Side-chain swaps in a nanobody against a Katanobacteria phosphoribosyltransferase domain

The target is a phosphoribosyltransferase domain-containing protein from Katanobacteria.

Target sequence: MNKINYSLEEFHRDCHILSTQIINDYQPTSIVMLVRGGIPVGAWIAQSFQTKYIYTSACVPSGGVNGKVLFISDICRSAETIRKVFNNTLSKEIHVTYKLACIHYSPTESDLVPDFYVREISPDDWIHYPWEFMV

Starting nanobody: QVQLQESGGGLVQAGGSLRLSCAASGRTFGINNMGWYRQAPGKERELVATITSGGLILYADSVRGRFTIARDNAKNTVYLQMNSLNPEDTAVYYCNAAFDIPGTPEFEDYWGQGTQVTVSS

In silico complex, binder last:
Amino acid sequence: MNKINYSLEEFHRDCHILSTQIINDYQPTSIVMLVRGGIPVGAWIAQSFQTKYIYTSACVPSGGVNGKVLFISDICRSAETIRKVFNNTLSKEIHVTYKLACIHYSPTESDLVPDFYVREISPDDWIHYPWEFMV
Amino acid sequence: QVQLQESGGGLVQAGGSLRLSCAASGRTFGINNMGWYRQAPGKERELVATITSGGLILYADSVRGRFTIARDNAKNTVYLQMNSLNPEDTAVYYCNAAFDIPGTPEFEDYWGQGTQVTVSS
């Protein structure tokens, strides 16, 4: 297991890269931040988007999120976990489009391909995010 | 213009299986979601399942665990494997493709003509 200490400087730079990728392709009407690691990422990049409708995966509107939805996670490693969030948060009565953004992506562990990501990682990598050191 | 061609519907006994397919042709560049909706007589059209090119999947609660959606991006084709069918699944099933309009809050939809699925008890 390779322990990787992910710095605030790397996080800031990668969030800029991530937000630039997204705004060139996708202007969401709603953002859903995957609890909990998606919250710091979403908070960092939220200023790049015009929408004020920003939710966590644990607290979404009655009837689900609709429109052009952007899901934000820190890492895409378990496709099953992420798909569960989609099914629990998106509206099933009103047509939606949806995309996924993350910083780290493990292609060998996930059969889900995020629409936007910054870095690929291997199954042996364990990322210590900067917010995990703040006690 | 995008044209959607559905196939695989029919009559099946309860507990049985069917596999629907839908091929997109024409101007297919820019398709985001592909999926299936259904409409039973006297009811509104409802979501069954959608999938993005990257494999993001949404299912209706009523079909989760029984239906599986898959997508072949090279063929612009979406499939719906329907298992453990019951009479409540009887409906016309419509293929859908959604085009995301970059830089706007808008998207466009294209629909197939529908294929009948009938589940007898």

All structures and binding effects here are computed rather than measured, and may be mistaken.

The first candidate, G54D/G55N/L58M, sharply decreases predicted affinity relative to the starting nanobody, which remains the current lead. In the lead's CDR2, G54 forms a backbone-to-backbone hydrogen bond with target V113, G55 grazes target L112, and L58 rests against target N87, L90 and Y98. The candidate has no reliable modelled pose, so its contacts are unknown. Glycine permits unusual backbone angles, which this loop may need.

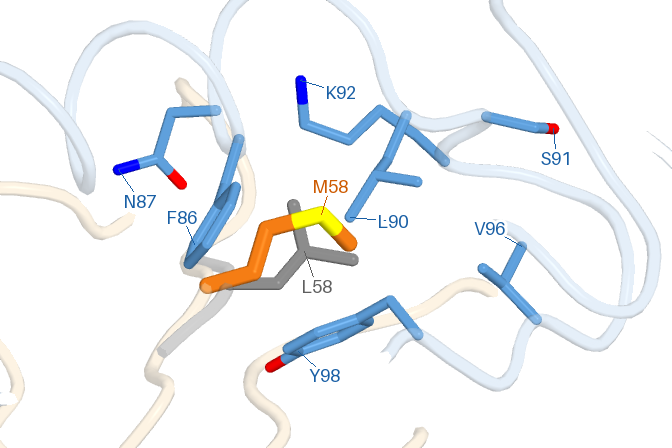
L58M near target N87, L90 and Y98, with the old side chain in gray, the new one in orange and target residues in blue. Throughout, dashed lines are the polar contacts of just the one model drawn; the text follows the consensus of the predictions, so the two can differ.

D100L/F107M, in CDR3, is predicted to be strongly deleterious. The lead's D100 forms salt bridges with target K68 and K99, while F107 lies against target G67, H95 and T97. Leucine removes a possible repulsion from target D25 but cannot pair with lysine, and methionine gives up the flat ring. Either loss could explain why no dependable pose emerges.

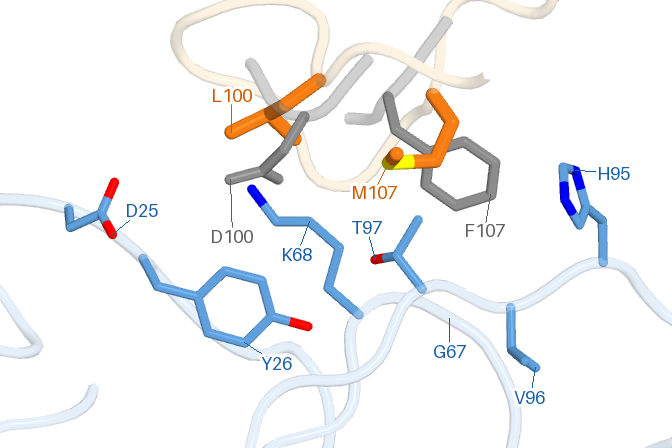
D100L/F107M overlaid on the lead's pose, near target D25, K68, H95 and T97.

With L56V/L58Q/F107H, predicted affinity falls steeply. Binder L56 normally occupies a hydrophobic patch formed by target F86, Y98, L100 and L112. Valine has less reach, and the other swaps make packing side chains more polar. Poorer hydrophobic contact is plausible, though the candidate cannot be placed with confidence.

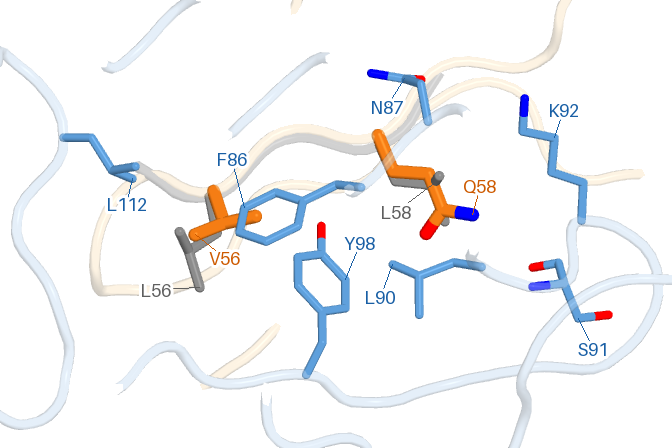
L56V/L58Q overlaid on the lead's pose, near target F86, L90, Y98 and L112.

G54Y/I101D brings a large decrease in predicted affinity. Both original residues hydrogen-bond through their backbones, G54 to target V113 and CDR3's I101 to target K68. Such bonds can survive a swap if the loop keeps its shape, but here the binding mode becomes uncertain, perhaps because bulk or charge disturbs a loop.

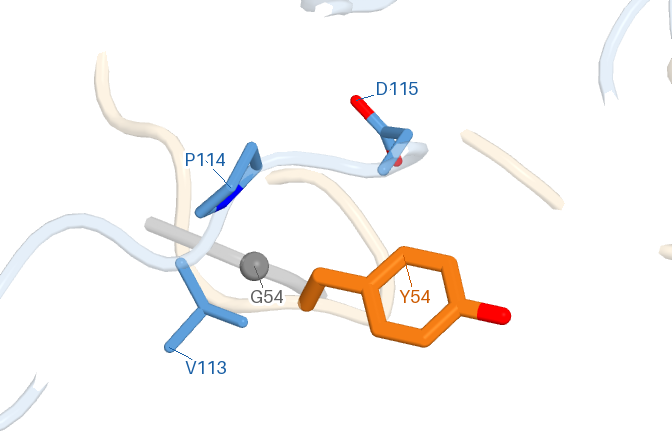
G54Y beside target V113, P114 and D115.

For I51L/L56F/A98D, the predicted effect is strongly deleterious. In the lead, I51 only brushes target Y98, and CDR3's A98 sits lightly against target H95 and T97. Without a trustworthy new pose, the causes are guesses: phenylalanine may overfill the space that L56 fits, or aspartate may bury an unpaired charge.

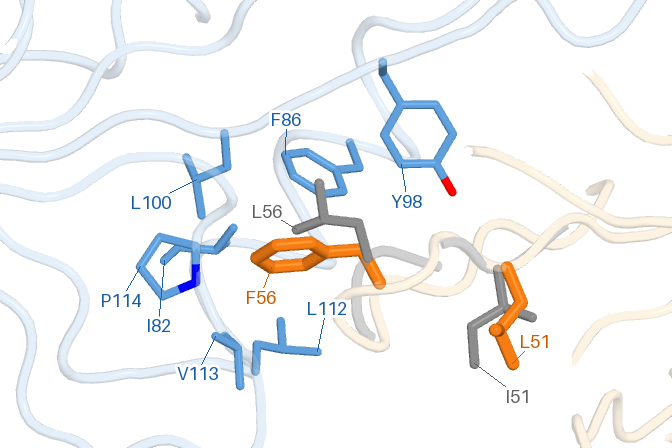
I51L/L56F near target F86, Y98, L100 and L112.

T52A/G54Y/G55S decreases predicted affinity. It trims T52, which leans on target Y98, and replaces the CDR2 glycines beside target L112 and V113. The new contacts are unresolved. The recurrence of G54Y suggests that this turn prefers glycine, although the swap is never tested alone.

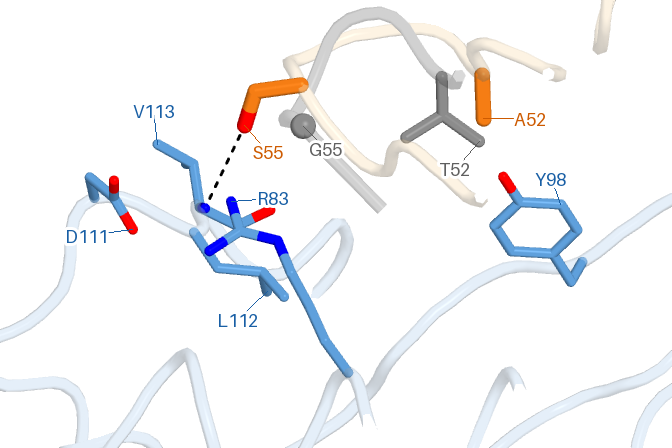
T52A/G55S near target R83, Y98, L112 and V113.

Predicted affinity drops a long way with N33Y/T52H/T104V. In the lead, CDR1's N33 hydrogen-bonds to the backbone of target V96 and, like T52, touches target Y98; the backbone of T104 bonds to target K68. Rings at 33 and 52 might crowd the target strand, but the modelled complex is too uncertain to confirm this.

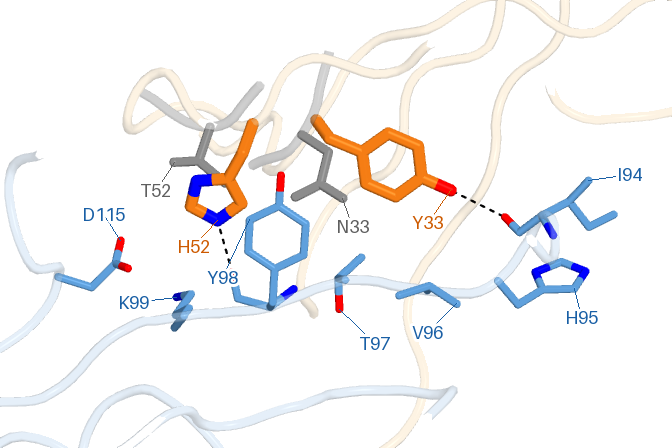
N33Y/T52H along target V96, T97, Y98 and K99.

I57L/L58H is predicted to be highly deleterious. Binder I57 only skims target R83, F86 and Y98, so suspicion falls mainly on L58, whose nonpolar contact with target L90 and Y98 histidine may imitate poorly. As with the candidates carrying methionine or glutamine there, no convincing pose is found.

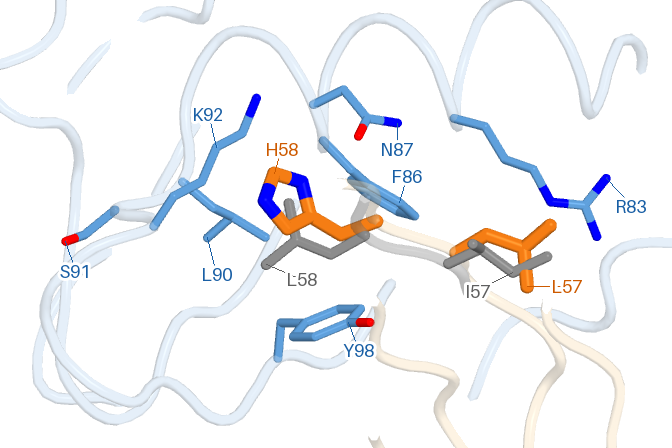
I57L/L58H overlaid on the lead's pose, near target R83, N87, L90 and Y98.

The CDR3 pair F99R/P105D is predicted to be neutral. Position 99 has no lasting target contact as either residue. Proline 105 grazes target Q27, T29 and K68, whereas aspartate settles against T29. These peripheral positions seem to accept charge without profiting from it, and the swaps are not kept.

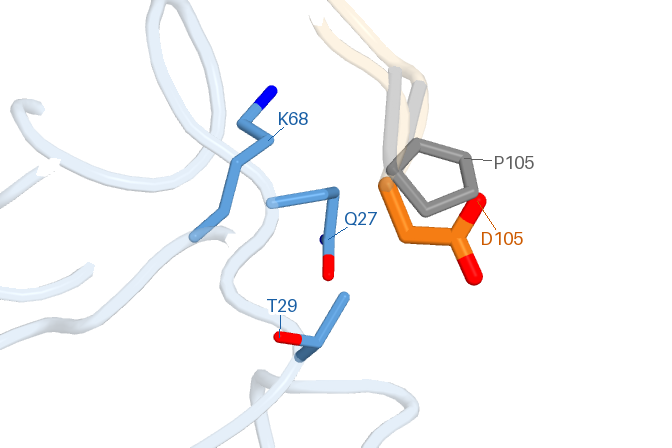
P105D near target Q27, T29 and K68.

T104Y/P105I lowers predicted affinity. Tyrosine retains position 104's backbone hydrogen bond to target K68, and isoleucine makes only glancing contacts, as proline did. However, the unchanged binder residue I101 loses its own backbone bond to K68. The cost may therefore come from a shift elsewhere in the loop.

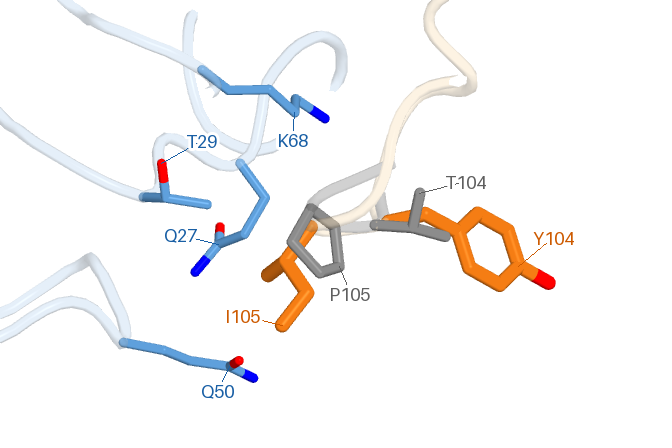
T104Y/P105I near target Q27, T29, Q50 and K68.

G54W/D100L/F107Y greatly decreases predicted affinity. It puts the largest side chain on the turn that meets target V113, removes the carboxylate paired with target K68 and K99, and adds a hydroxyl to the ring beside target H95. No clear pose results, and this candidate alone cannot separate the effects.

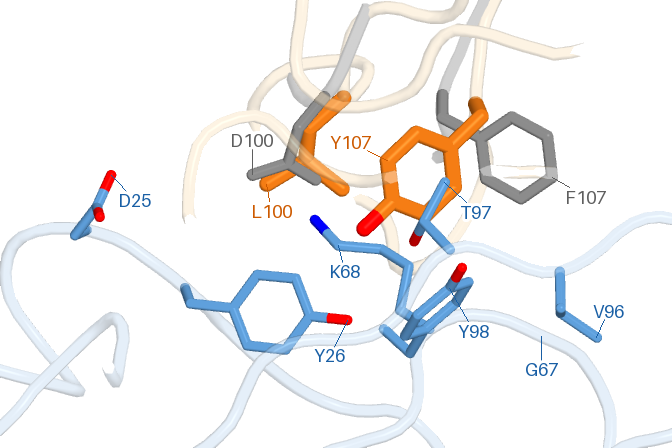
D100L/F107Y overlaid on the lead's pose, near target Y26, G67, K68 and T97.

Y59N/F107Y leaves predicted affinity about the same and is not carried forward. Position 59 in CDR2 still brushes target N87. Tyrosine 107 preserves phenylalanine's contacts, reaches target K68 and hydrogen-bonds to the backbone of target H95. Its tolerance here points to G54W or D100L as the likelier trouble in the previous candidate.

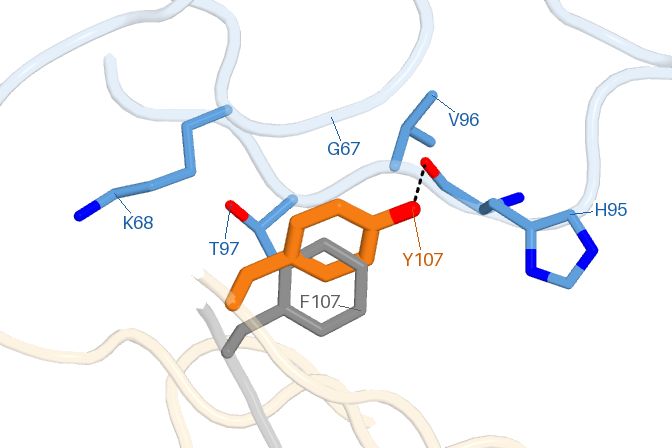
F107Y beside target G67, K68, H95 and T97.

L56M/F107G is predicted to be severely deleterious. Methionine offers a more flexible chain to the patch around target F86, while glycine removes the entire ring that covered target G67, H95 and T97. The new arrangement is unclear, but the result fits a preference for phenylalanine or tyrosine at 107.

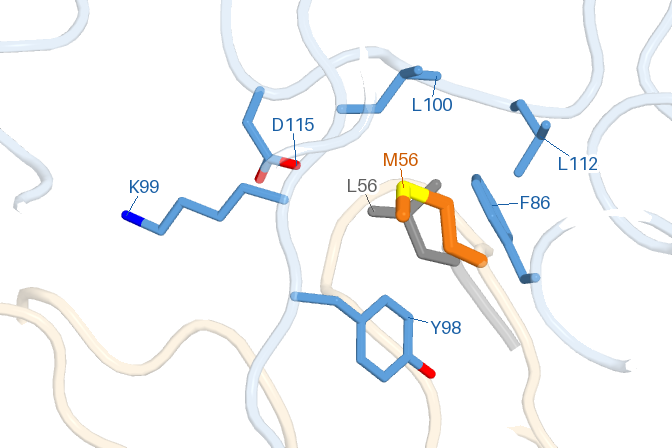
L56M among target F86, Y98, L100 and L112.

With T52S/D109S, predicted affinity increases, and this candidate becomes the current lead. Serine 52 still meets target Y98 without threonine's methyl group. In CDR3, serine 109 gives up aspartate's hydrogen bond and packing with target H95, while binder D100 gains a hydrogen bond to target T97. The smaller residues may let the loops settle more favorably, though neither swap can be credited alone.

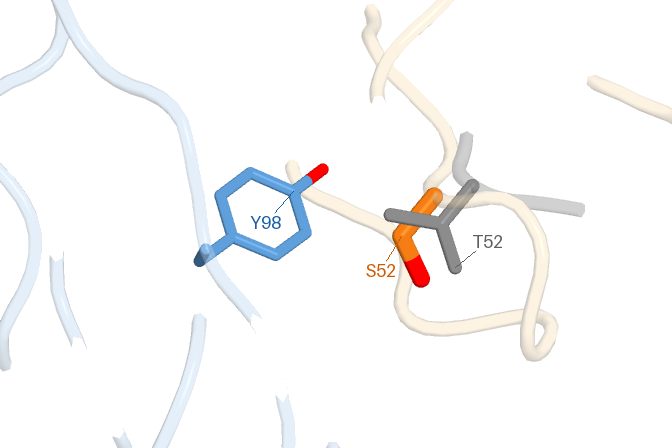
T52S beside target Y98.

Against this new lead, N33W/Y59H/D100L sharply reduces predicted affinity. Before the swaps, N33 contacts target T97 and Y98, the Y59 backbone bonds to target N87, and D100 bonds to target T97 and pairs with K99. Crowding by tryptophan or loss of the carboxylate could explain the lack of a credible pose; every candidate containing D100L has fared similarly.

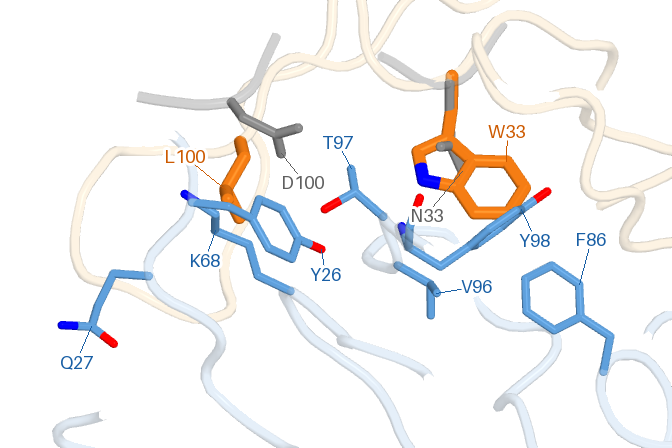
N33W/D100L overlaid on the lead's pose, near target Y26, K68, T97 and Y98.

I31L/S53R/E106Y is predicted to be beneficial and becomes the current lead. CDR1 position 31 has no persistent contact before or after, and arginine 53 loses serine's faint touch on target D115. Position 106 keeps its backbone hydrogen bond to target K68. Elsewhere, binder Y37 loses contact with target I94, and L56 loses its backbone bond to target Y98 and its contact with K99. These contacts do not explain the gain.

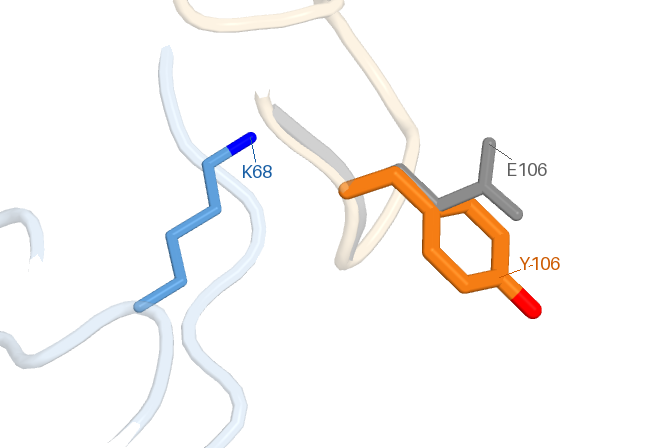
E106Y beside target K68.

The best design overall carries I31L/T52S/S53R/E106Y/D109S. Its predicted affinity is far higher than the starting nanobody's, and its interface is modelled with moderate confidence.

Final nanobody: QVQLQESGGGLVQAGGSLRLSCAASGRTFGLNNMGWYRQAPGKERELVATISRGGLILYADSVRGRFTIARDNAKNTVYLQMNSLNPEDTAVYYCNAAFDIPGTPYFESYWGQGTQVTVSS

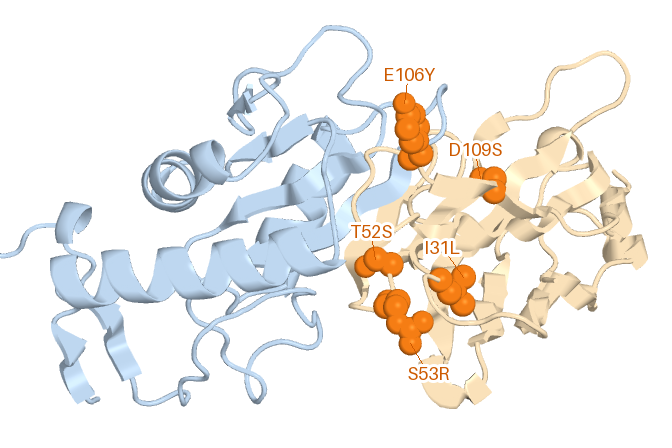
The final complex, with the target in pale blue, the nanobody in pale orange and the changed side chains as orange spheres.

The predictions favor a binder that covers the target's H95 to L100 stretch and the surfaces flanking it. Leucines at binder 56 and 58 suit the hydrophobic area around target F86, L90, Y98 and L112. Aspartate at 100 complements target K99 and T97, and phenylalanine or tyrosine at 107 covers target G67, H95 and T97. Compact residues appear to suit the close approaches: asparagine at 33, serine at 52, and glycines at 54 and 55. In the final model, the CDR3 backbone holds target K68, binder Y37 and S109 hydrogen-bond to target H95, and framework D61 pairs with target K92.

The predictions disfavor candidates that add bulk at 33 or 54, replace either CDR2 leucine, put leucine at 100, or lose the six-membered ring at 107. Because the swaps always come in groups, these preferences are inferences. The predicted gains come from candidates that preserve these central residues and vary the positions around them.